The starting design was an 82-residue minibinder that laid two helices against a largely helical surface of its target, the DNA primase/nucleoside triphosphatase C-terminal domain-containing protein from Pediococcus pentosaceus.

Target sequence: MNKLLKKYLDQATAYHDYHFSMCNQEKADKGVIDFINAKCKKDRRFHTPSKRLYEAYKVYCDEIDVTPLSSWQFKRNMQILGFVYVPKKRFYNRVTTGFKNVGLNG

Starting binder sequence: SMSEKELIKKIAELEIKLKEIEMELKRLFAEIQVQKEKAKNDPEEEKKLLRLLMDYAKNAKKYDAIDNEIDRAAKELDAVQQ

In silico complex, binder last:
Amino acid sequence: MNKLLKKYLDQATAYHDYHFSMCNQEKADKGVIDFINAKCKKDRRFHTPSKRLYEAYKVYCDEIDVTPLSSWQFKRNMQILGFVYVPKKRFYNRVTTGFKNVGLNG
Amino acid sequence: SMSEKELIKKIAELEIKLKEIEMELKRLFAEIQVQKEKAKNDPEEEKKLLRLLMDYAKNAKKYDAIDNEIDRAAKELDAVQQ
Repeated sequence: MNKLLKKYLDQATAYHDYHFSMCNQEKADKGVIDFINAKCKKDRRFHTPSKRLYEAYKVYCDEIDVTPLSSWQFKRNMQILGFVYVPKKRFYNRVTTGFKNVGLNG
Repeated sequence: SMSEKELIKKIAELEIKLKEIEMELKRLFAEIQVQKEKAKNDPEEEKKLLRLLMDYAKNAKKYDAIDNEIDRAAKELDAVQQ
């Protein structure tokens, strides 16, 4: 197989492996995984506002002296980990974005 | 500027497009796996493999572009919802 053809094949293989073959745990940011394990509980009954989760995540990052991801990067990592983003969810007195299946340890 | 409702709709539409491109990438990758075995010591089959690889790269660029647009729209939605 010629050099150019091998290069393109290797590029396609790496891209495909990253996007479609890697497990979600390997793709997600470790800091977000650690936050979930330390500060959250997984329960199908919970719906939590996105802002509330992100603010708690930032507090956690400050506690361990690391720079938090942006709110948008955090959202993507929550979705990678399998939490369902709900762009229009009623929380008591307003409708806002939230995540299903996750709550904060109180 | 886009409203919250328009952004929610845009994100949903982009996610559908992303899934369509994912399915095309998976189809192309399966064909590439078959074609690479045919292309061993056969120049005509190497041309077909190169075409498949270029099609894969083209669709991967589309995937990345849609993915980036979803990220931008989600950022705007977060800002609108405060």

All structures were modeled, so every effect on binding is a prediction rather than a measurement.

At one end of the interface, binder Leu49, Leu50, Leu53 and Met54 covered a hydrophobic patch formed by target Leu5, Tyr8 and Leu9. In the middle, binder Phe29 and Tyr56 met target His16 and its neighbors. At the other end, binder Asp67 formed a salt bridge with target Arg76, and binder Asp71 and Ala74 rested on target Trp72. Each design was made from the best binder so far, the incumbent, and compared with it; edits were carried forward only where stated.

Ala60Ser/Asp71Asn left predicted affinity about the same. Binder Ser60 kept the backbone hydrogen bond and packing with target Tyr15, and the neutral Asn71 lay against target Trp72 as the aspartate had.

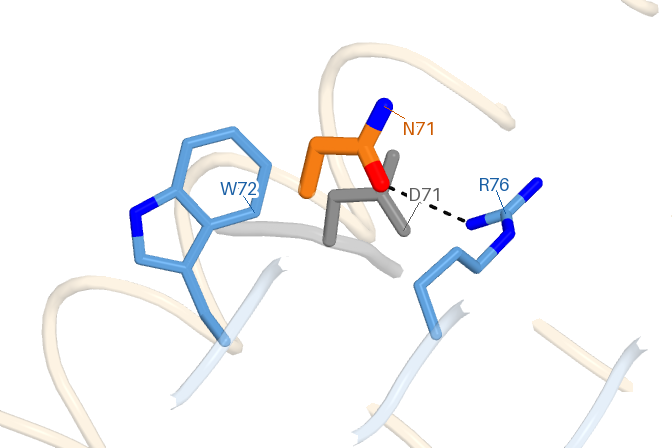
Asp71Asn is shown with target Trp72 and Arg76, with the old side chain gray, the new one orange and target residues blue. Only one of the repeated predictions is pictured each time, with dashes for its possible hydrogen bonds; some don't hold up in repeat predictions, and the text doesn't count them.

Phe29Ser/Ala60Tyr was predicted to diminish binding greatly. The binder could not be placed reliably, leaving its new contacts unknown. Serine may have left a gap over target Thr13 and His16, or tyrosine may have crowded target Tyr15 where alanine and serine had fitted.

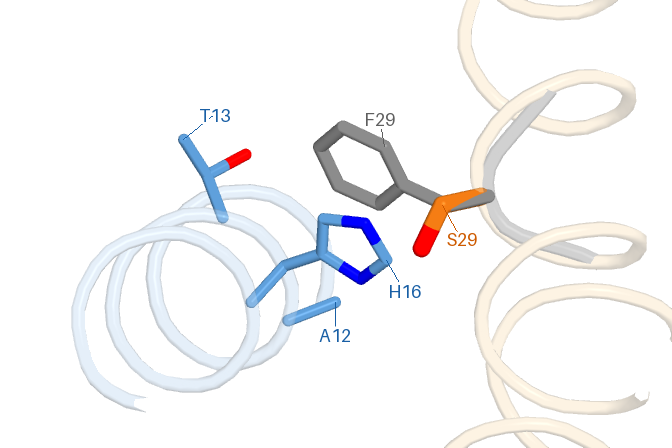
Phe29Ser, overlaid on the incumbent's pose, is shown with target Ala12, Thr13 and His16.

Tyr63Arg/Gln81Glu was predicted to be harmless. The long arginine side chain traded the tyrosine's contact with target Phe20 for packing against target Tyr15 and His19, which may have compensated. Binder position 81 stayed at the fringe.

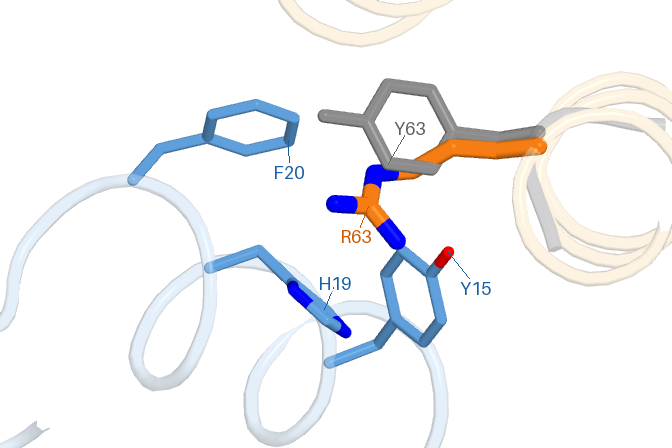
Tyr63Arg is shown with target Tyr15, His19 and Phe20.

For Glu46Arg/Asp67Thr, the predicted effect was neutral. Binder position 46 still touched target Leu5 despite its reversed charge. Thr67 gave up the salt bridge to target Arg76 and leaned on target Trp72, a loss perhaps offset by new hydrogen bonds elsewhere to target Trp72 and Tyr54.

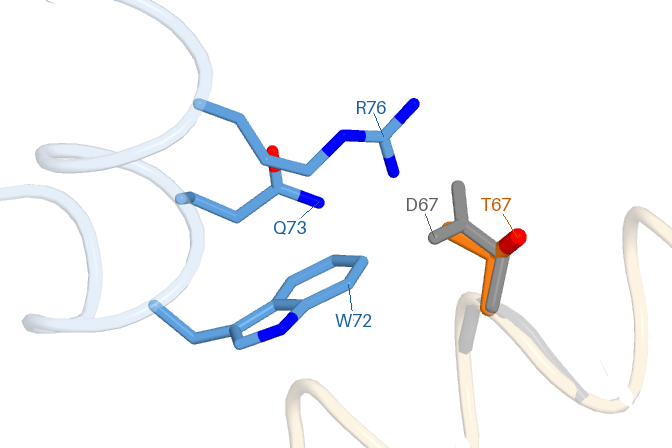
Asp67Thr is shown with target Trp72, Gln73 and Arg76, with the old binder overlaid on the new pose.

Lys26Thr/Met54Trp made little difference to predicted binding. The shorter threonine lost target Phe20 and only grazed target His16, while tryptophan did not maintain the methionine's contact with target Tyr8. Neither original side chain therefore appeared essential.

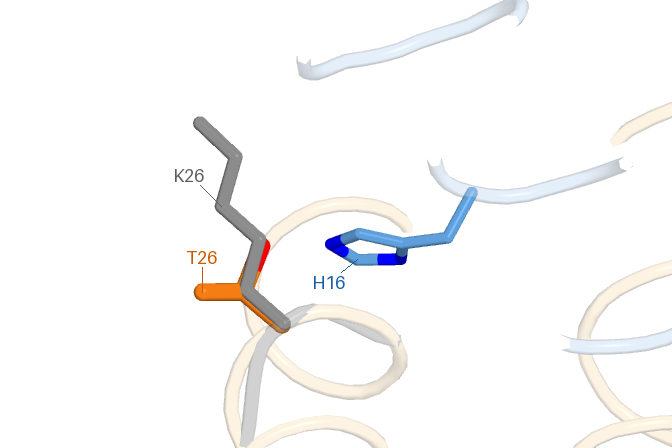
Lys26Thr is shown with target His16, with the old binder overlaid on the new pose.

Tyr56Thr/Asp78Thr was a poorer predicted binder, and its placement was uncertain. Binder Tyr56 had covered target Ala12, Tyr15 and His16 and hydrogen-bonded to the histidine, whereas Asp78 had only brushed target Ser71. Loss of the ring was the likelier cause, although the edits were not separated.

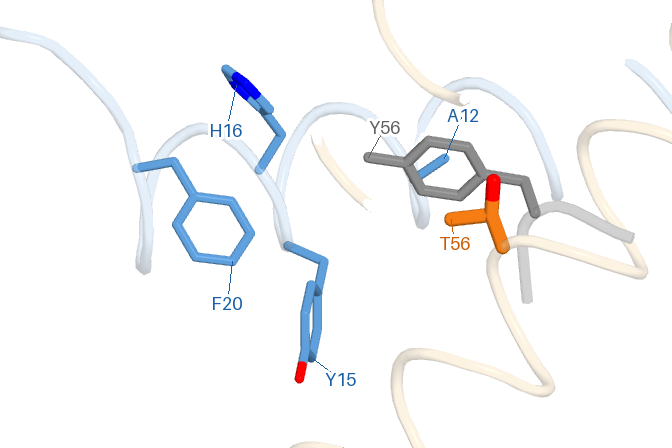
Tyr56Thr is shown with target Ala12, Tyr15, His16 and Phe20.

With Phe29Gln/Leu53Glu, predicted affinity was much lower, and no dependable pose emerged. The edits removed an aromatic ring from target Thr13 and His16 and put a charge where leucine had met target Leu5, Tyr8 and Leu9. Lost packing and the cost of burying a carboxylate were both plausible causes.

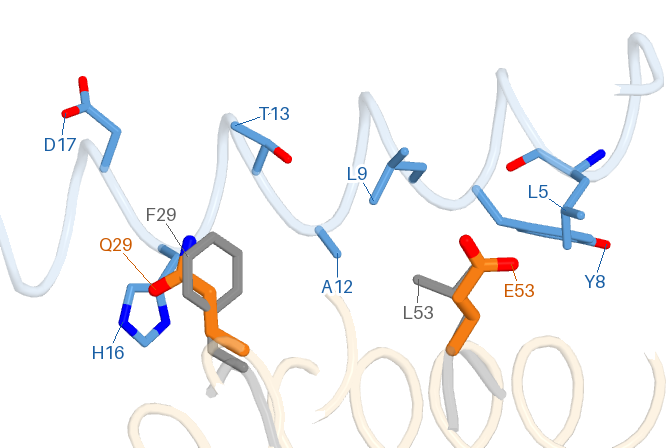
Phe29Gln/Leu53Glu, overlaid on the incumbent's pose, is shown with target Leu5, Tyr8, Leu9, Ala12, Thr13, His16 and Asp17.

Lys26Arg/Lys36Thr was predicted neither to boost nor to diminish binding. Arginine reproduced the lysine's packing against target His16 and Phe20. Thr36 largely withdrew from target Leu9, suggesting that this contact was dispensable.

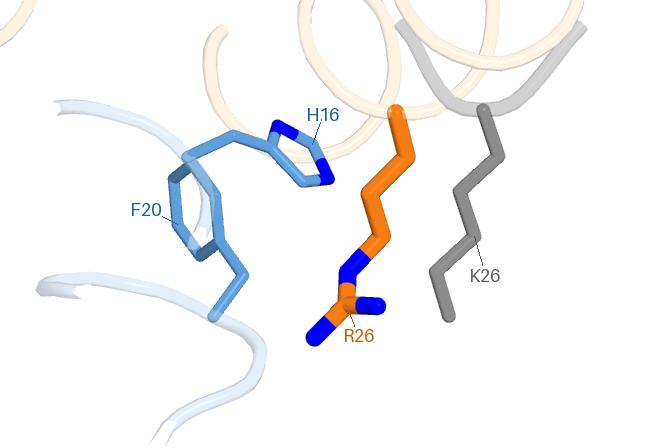
Lys26Arg is shown with target His16 and Phe20.

Asp71Glu/Gln81Glu was a comparable predicted binder to the incumbent. The longer acid at binder position 71 still rested on target Trp72, and Glu81 skimmed target Lys51 and Thr97 without forming a salt bridge.

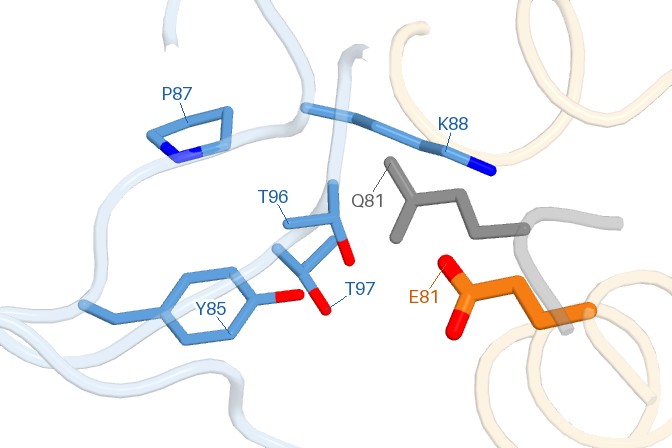
Gln81Glu is shown with target Tyr85, Pro87, Lys88, Thr96 and Thr97.

The predicted effect of Tyr63Trp/Asp71Ile was negligible. The larger ring kept target Phe20 and reached target His19, while isoleucine took over the contact with target Trp72. Extra hydrophobic surface here brought no evident benefit.

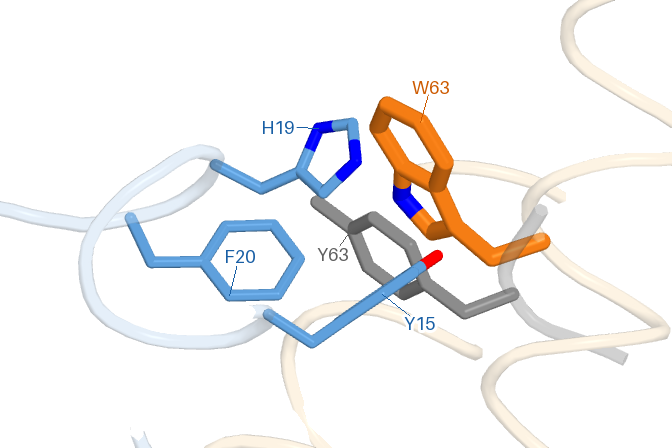
Tyr63Trp is shown with target Tyr15, His19 and Phe20.

Asp64Asn/Asp71Asn left predicted affinity essentially unchanged. Asn64 preserved the hydrogen bond to target Tyr15, which apparently needed no negative charge. Asn71 added hydrogen bonding to target Trp72, though it had not done so in the earlier design containing it.

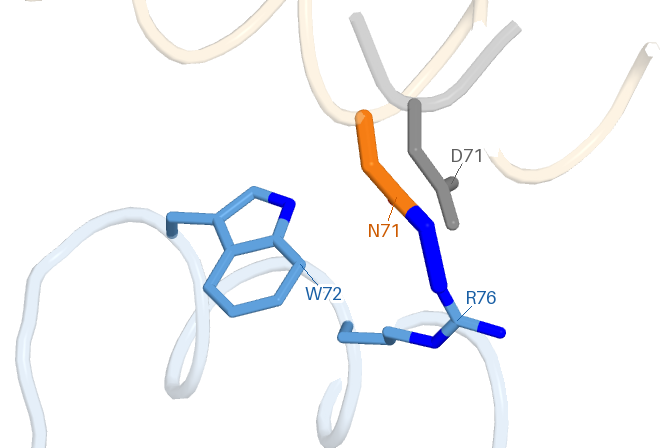
Asp71Asn is shown with target Trp72 and Arg76.

Ile70Gly/Asp78Glu was predicted to boost binding greatly, and this design became the incumbent. Glu78, one methylene longer than aspartate, reached target Lys58 to form a salt bridge. Binder Ile70 had made no stable contact, and removing its bulk may have made room for target Trp72, which now met binder Leu14 and Leu18 and formed a backbone hydrogen bond with binder Asp67. Either edit, or both, could have supplied the gain.

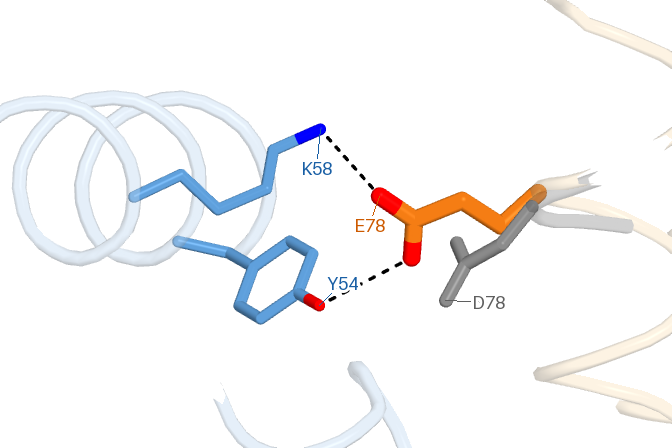
Asp78Glu is shown with target Tyr54 and Lys58, with the old binder overlaid on the new pose.

Ser1Gly/Asp67Tyr was predicted to be harmful. Binder position 1 had no lasting contact in either form. Tyr67 lay against target Trp72 and Arg76 but sacrificed a hydrogen bond and the salt bridge, probably a poor exchange in this pose. Threonine had been tolerated earlier, so the ring's bulk may also have mattered.

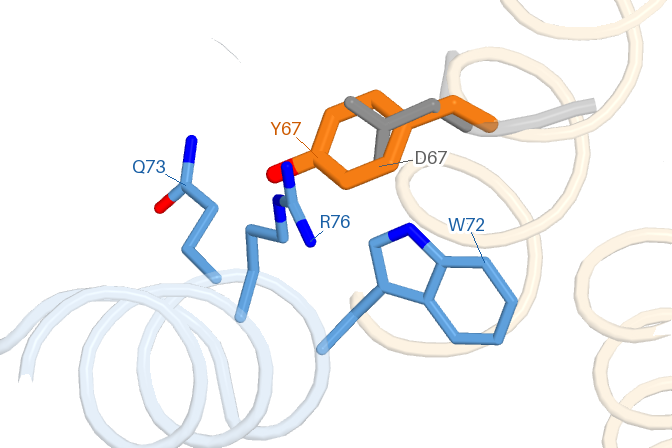
Asp67Tyr is shown with target Trp72, Gln73 and Arg76.

Leu18Met/Gln81Arg was a better predicted binder, and both edits were carried forward. Methionine touched target Trp72 and Arg76 as leucine had, perhaps fitting them better through its flexibility. Arg81 sat near the similarly charged target Lys51, normally an unfavorable arrangement, so the contacts did not clearly explain the gain.

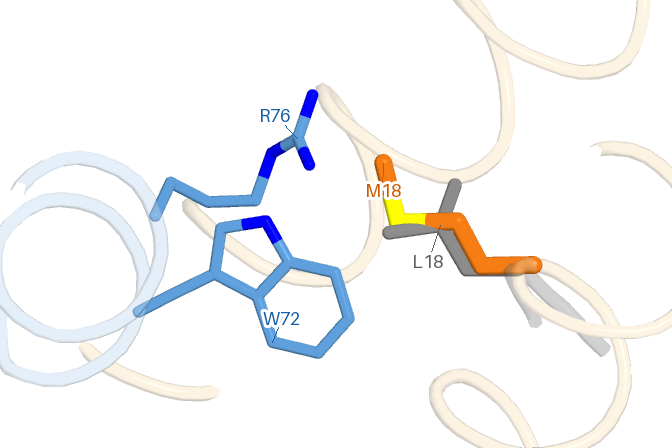
Leu18Met is shown with target Trp72 and Arg76.

For Lys75Gly/Glu78Asp, the predicted effect was strongly negative. The shorter acid lost the salt bridge to target Lys58, consistent with a need for reach. However, glycine also removed packing against target Ser70 and may have loosened the helix, and binder Tyr63 lost its hold on target Arg76.

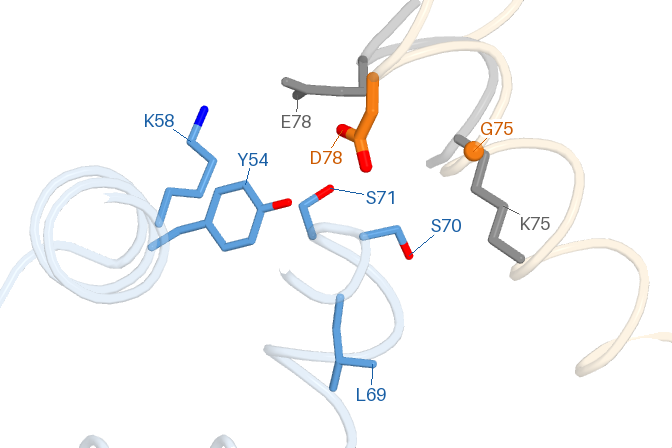
Lys75Gly/Glu78Asp is shown with target Tyr54, Lys58, Leu69, Ser70 and Ser71.

Asp71Pro/Arg81Ala gave far lower predicted affinity. Proline exchanged a hydrogen bond to target Ser70 for packing against target Trp72 and Gln73, and binder Asp67 lost its backbone hydrogen bond to that tryptophan. Ala81 made no persistent contact. Because position 71 had accepted asparagine, glutamate and isoleucine, helix distortion by proline seemed likely, though a role for Arg81 was not excluded.

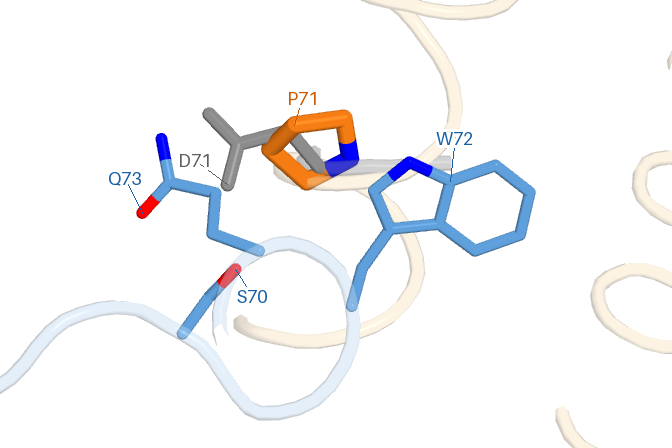
Asp71Pro is shown with target Ser70, Trp72 and Gln73.

Leu14Val/Ile66Tyr was predicted to diminish binding. Valine still met target Trp72, and position 66 still only grazed it, but binder Met18 lost contact with target Arg76. The altered shapes may have disturbed the fit around the tryptophan, and valine also favors helices less than leucine does.

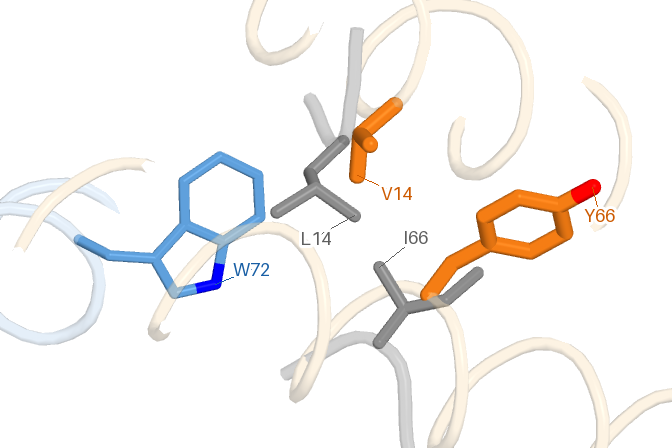
Leu14Val/Ile66Tyr is shown with target Trp72.

Phe29Tyr/Gly70Ile was a much poorer predicted binder. Tyr29 retained the contacts with target Thr13 and His16, but the binder shifted, and its Ile11, Leu14 and Glu15 all parted from target Trp72. This pattern pointed to the restored bulk at position 70, without ruling out the added hydroxyl.

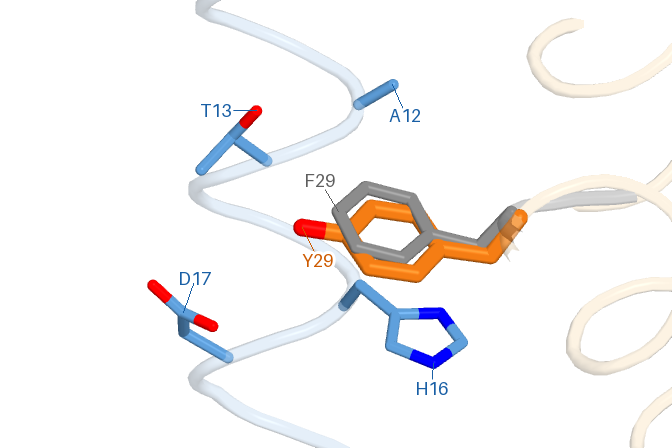
Phe29Tyr is shown with target Ala12, Thr13, His16 and Asp17, with the old binder overlaid on the new pose.

Leu53Ala/Tyr63Phe was predicted to be harmless but did not displace the incumbent. Alanine kept only target Tyr8, while binder Leu49, Leu50 and Ala57 found new contacts nearby that may have compensated. Phe63 stayed against target Phe20 and Arg76 without the tyrosine's hydrogen bond.

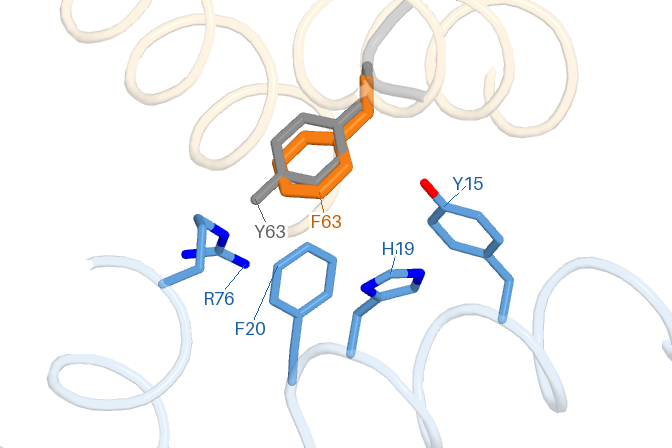
Tyr63Phe is shown with target Tyr15, His19, Phe20 and Arg76.

The best design overall carried Leu18Met/Ile70Gly/Asp78Glu/Gln81Arg. Its predicted affinity was far higher than that of the starting design, and its interface was modeled with confidence.

Final binder sequence: SMSEKELIKKIAELEIKMKEIEMELKRLFAEIQVQKEKAKNDPEEEKKLLRLLMDYAKNAKKYDAIDNEGDRAAKELEAVRQ

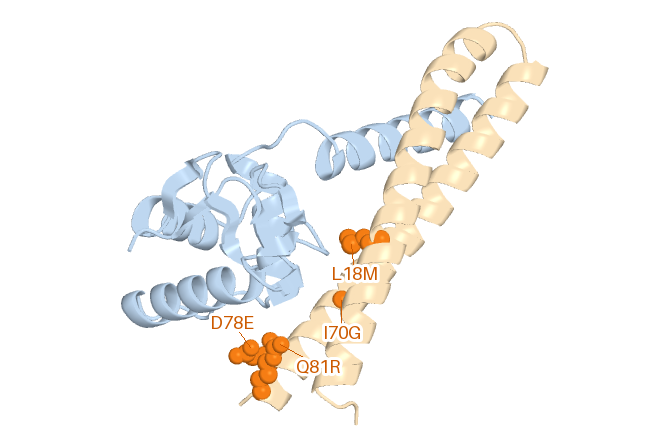
The final complex is shown with the target pale blue, the binder pale orange and side chains that differ from the start as orange spheres.

Taken together, the predictions favored a binder that enclosed target Trp72, with Ile11, Leu14, Glu15 and Met18 lining the site and glycine at position 70 apparently leaving room. Around it, they favored acids able to reach the target's basic residues: binder Glu78 to target Lys58, binder Asp67 to target Arg76, and binder Glu15 to target Lys75. Aromatic rings at binder positions 29 and 56 appeared to carry the center near target His16, while nonpolar side chains suited the patch around target Tyr8. Binder positions 26, 63 and 71 each accepted several replacements.

Because edits came in pairs, individual assignments remained inferences. With that limit, the predictions argued against small or polar nonaromatic replacements at binder positions 29 and 56, a negative charge at 53, bulk at 60, 67 or 70, a shorter acid at 78, and helix-weakening residues at 71 and 75.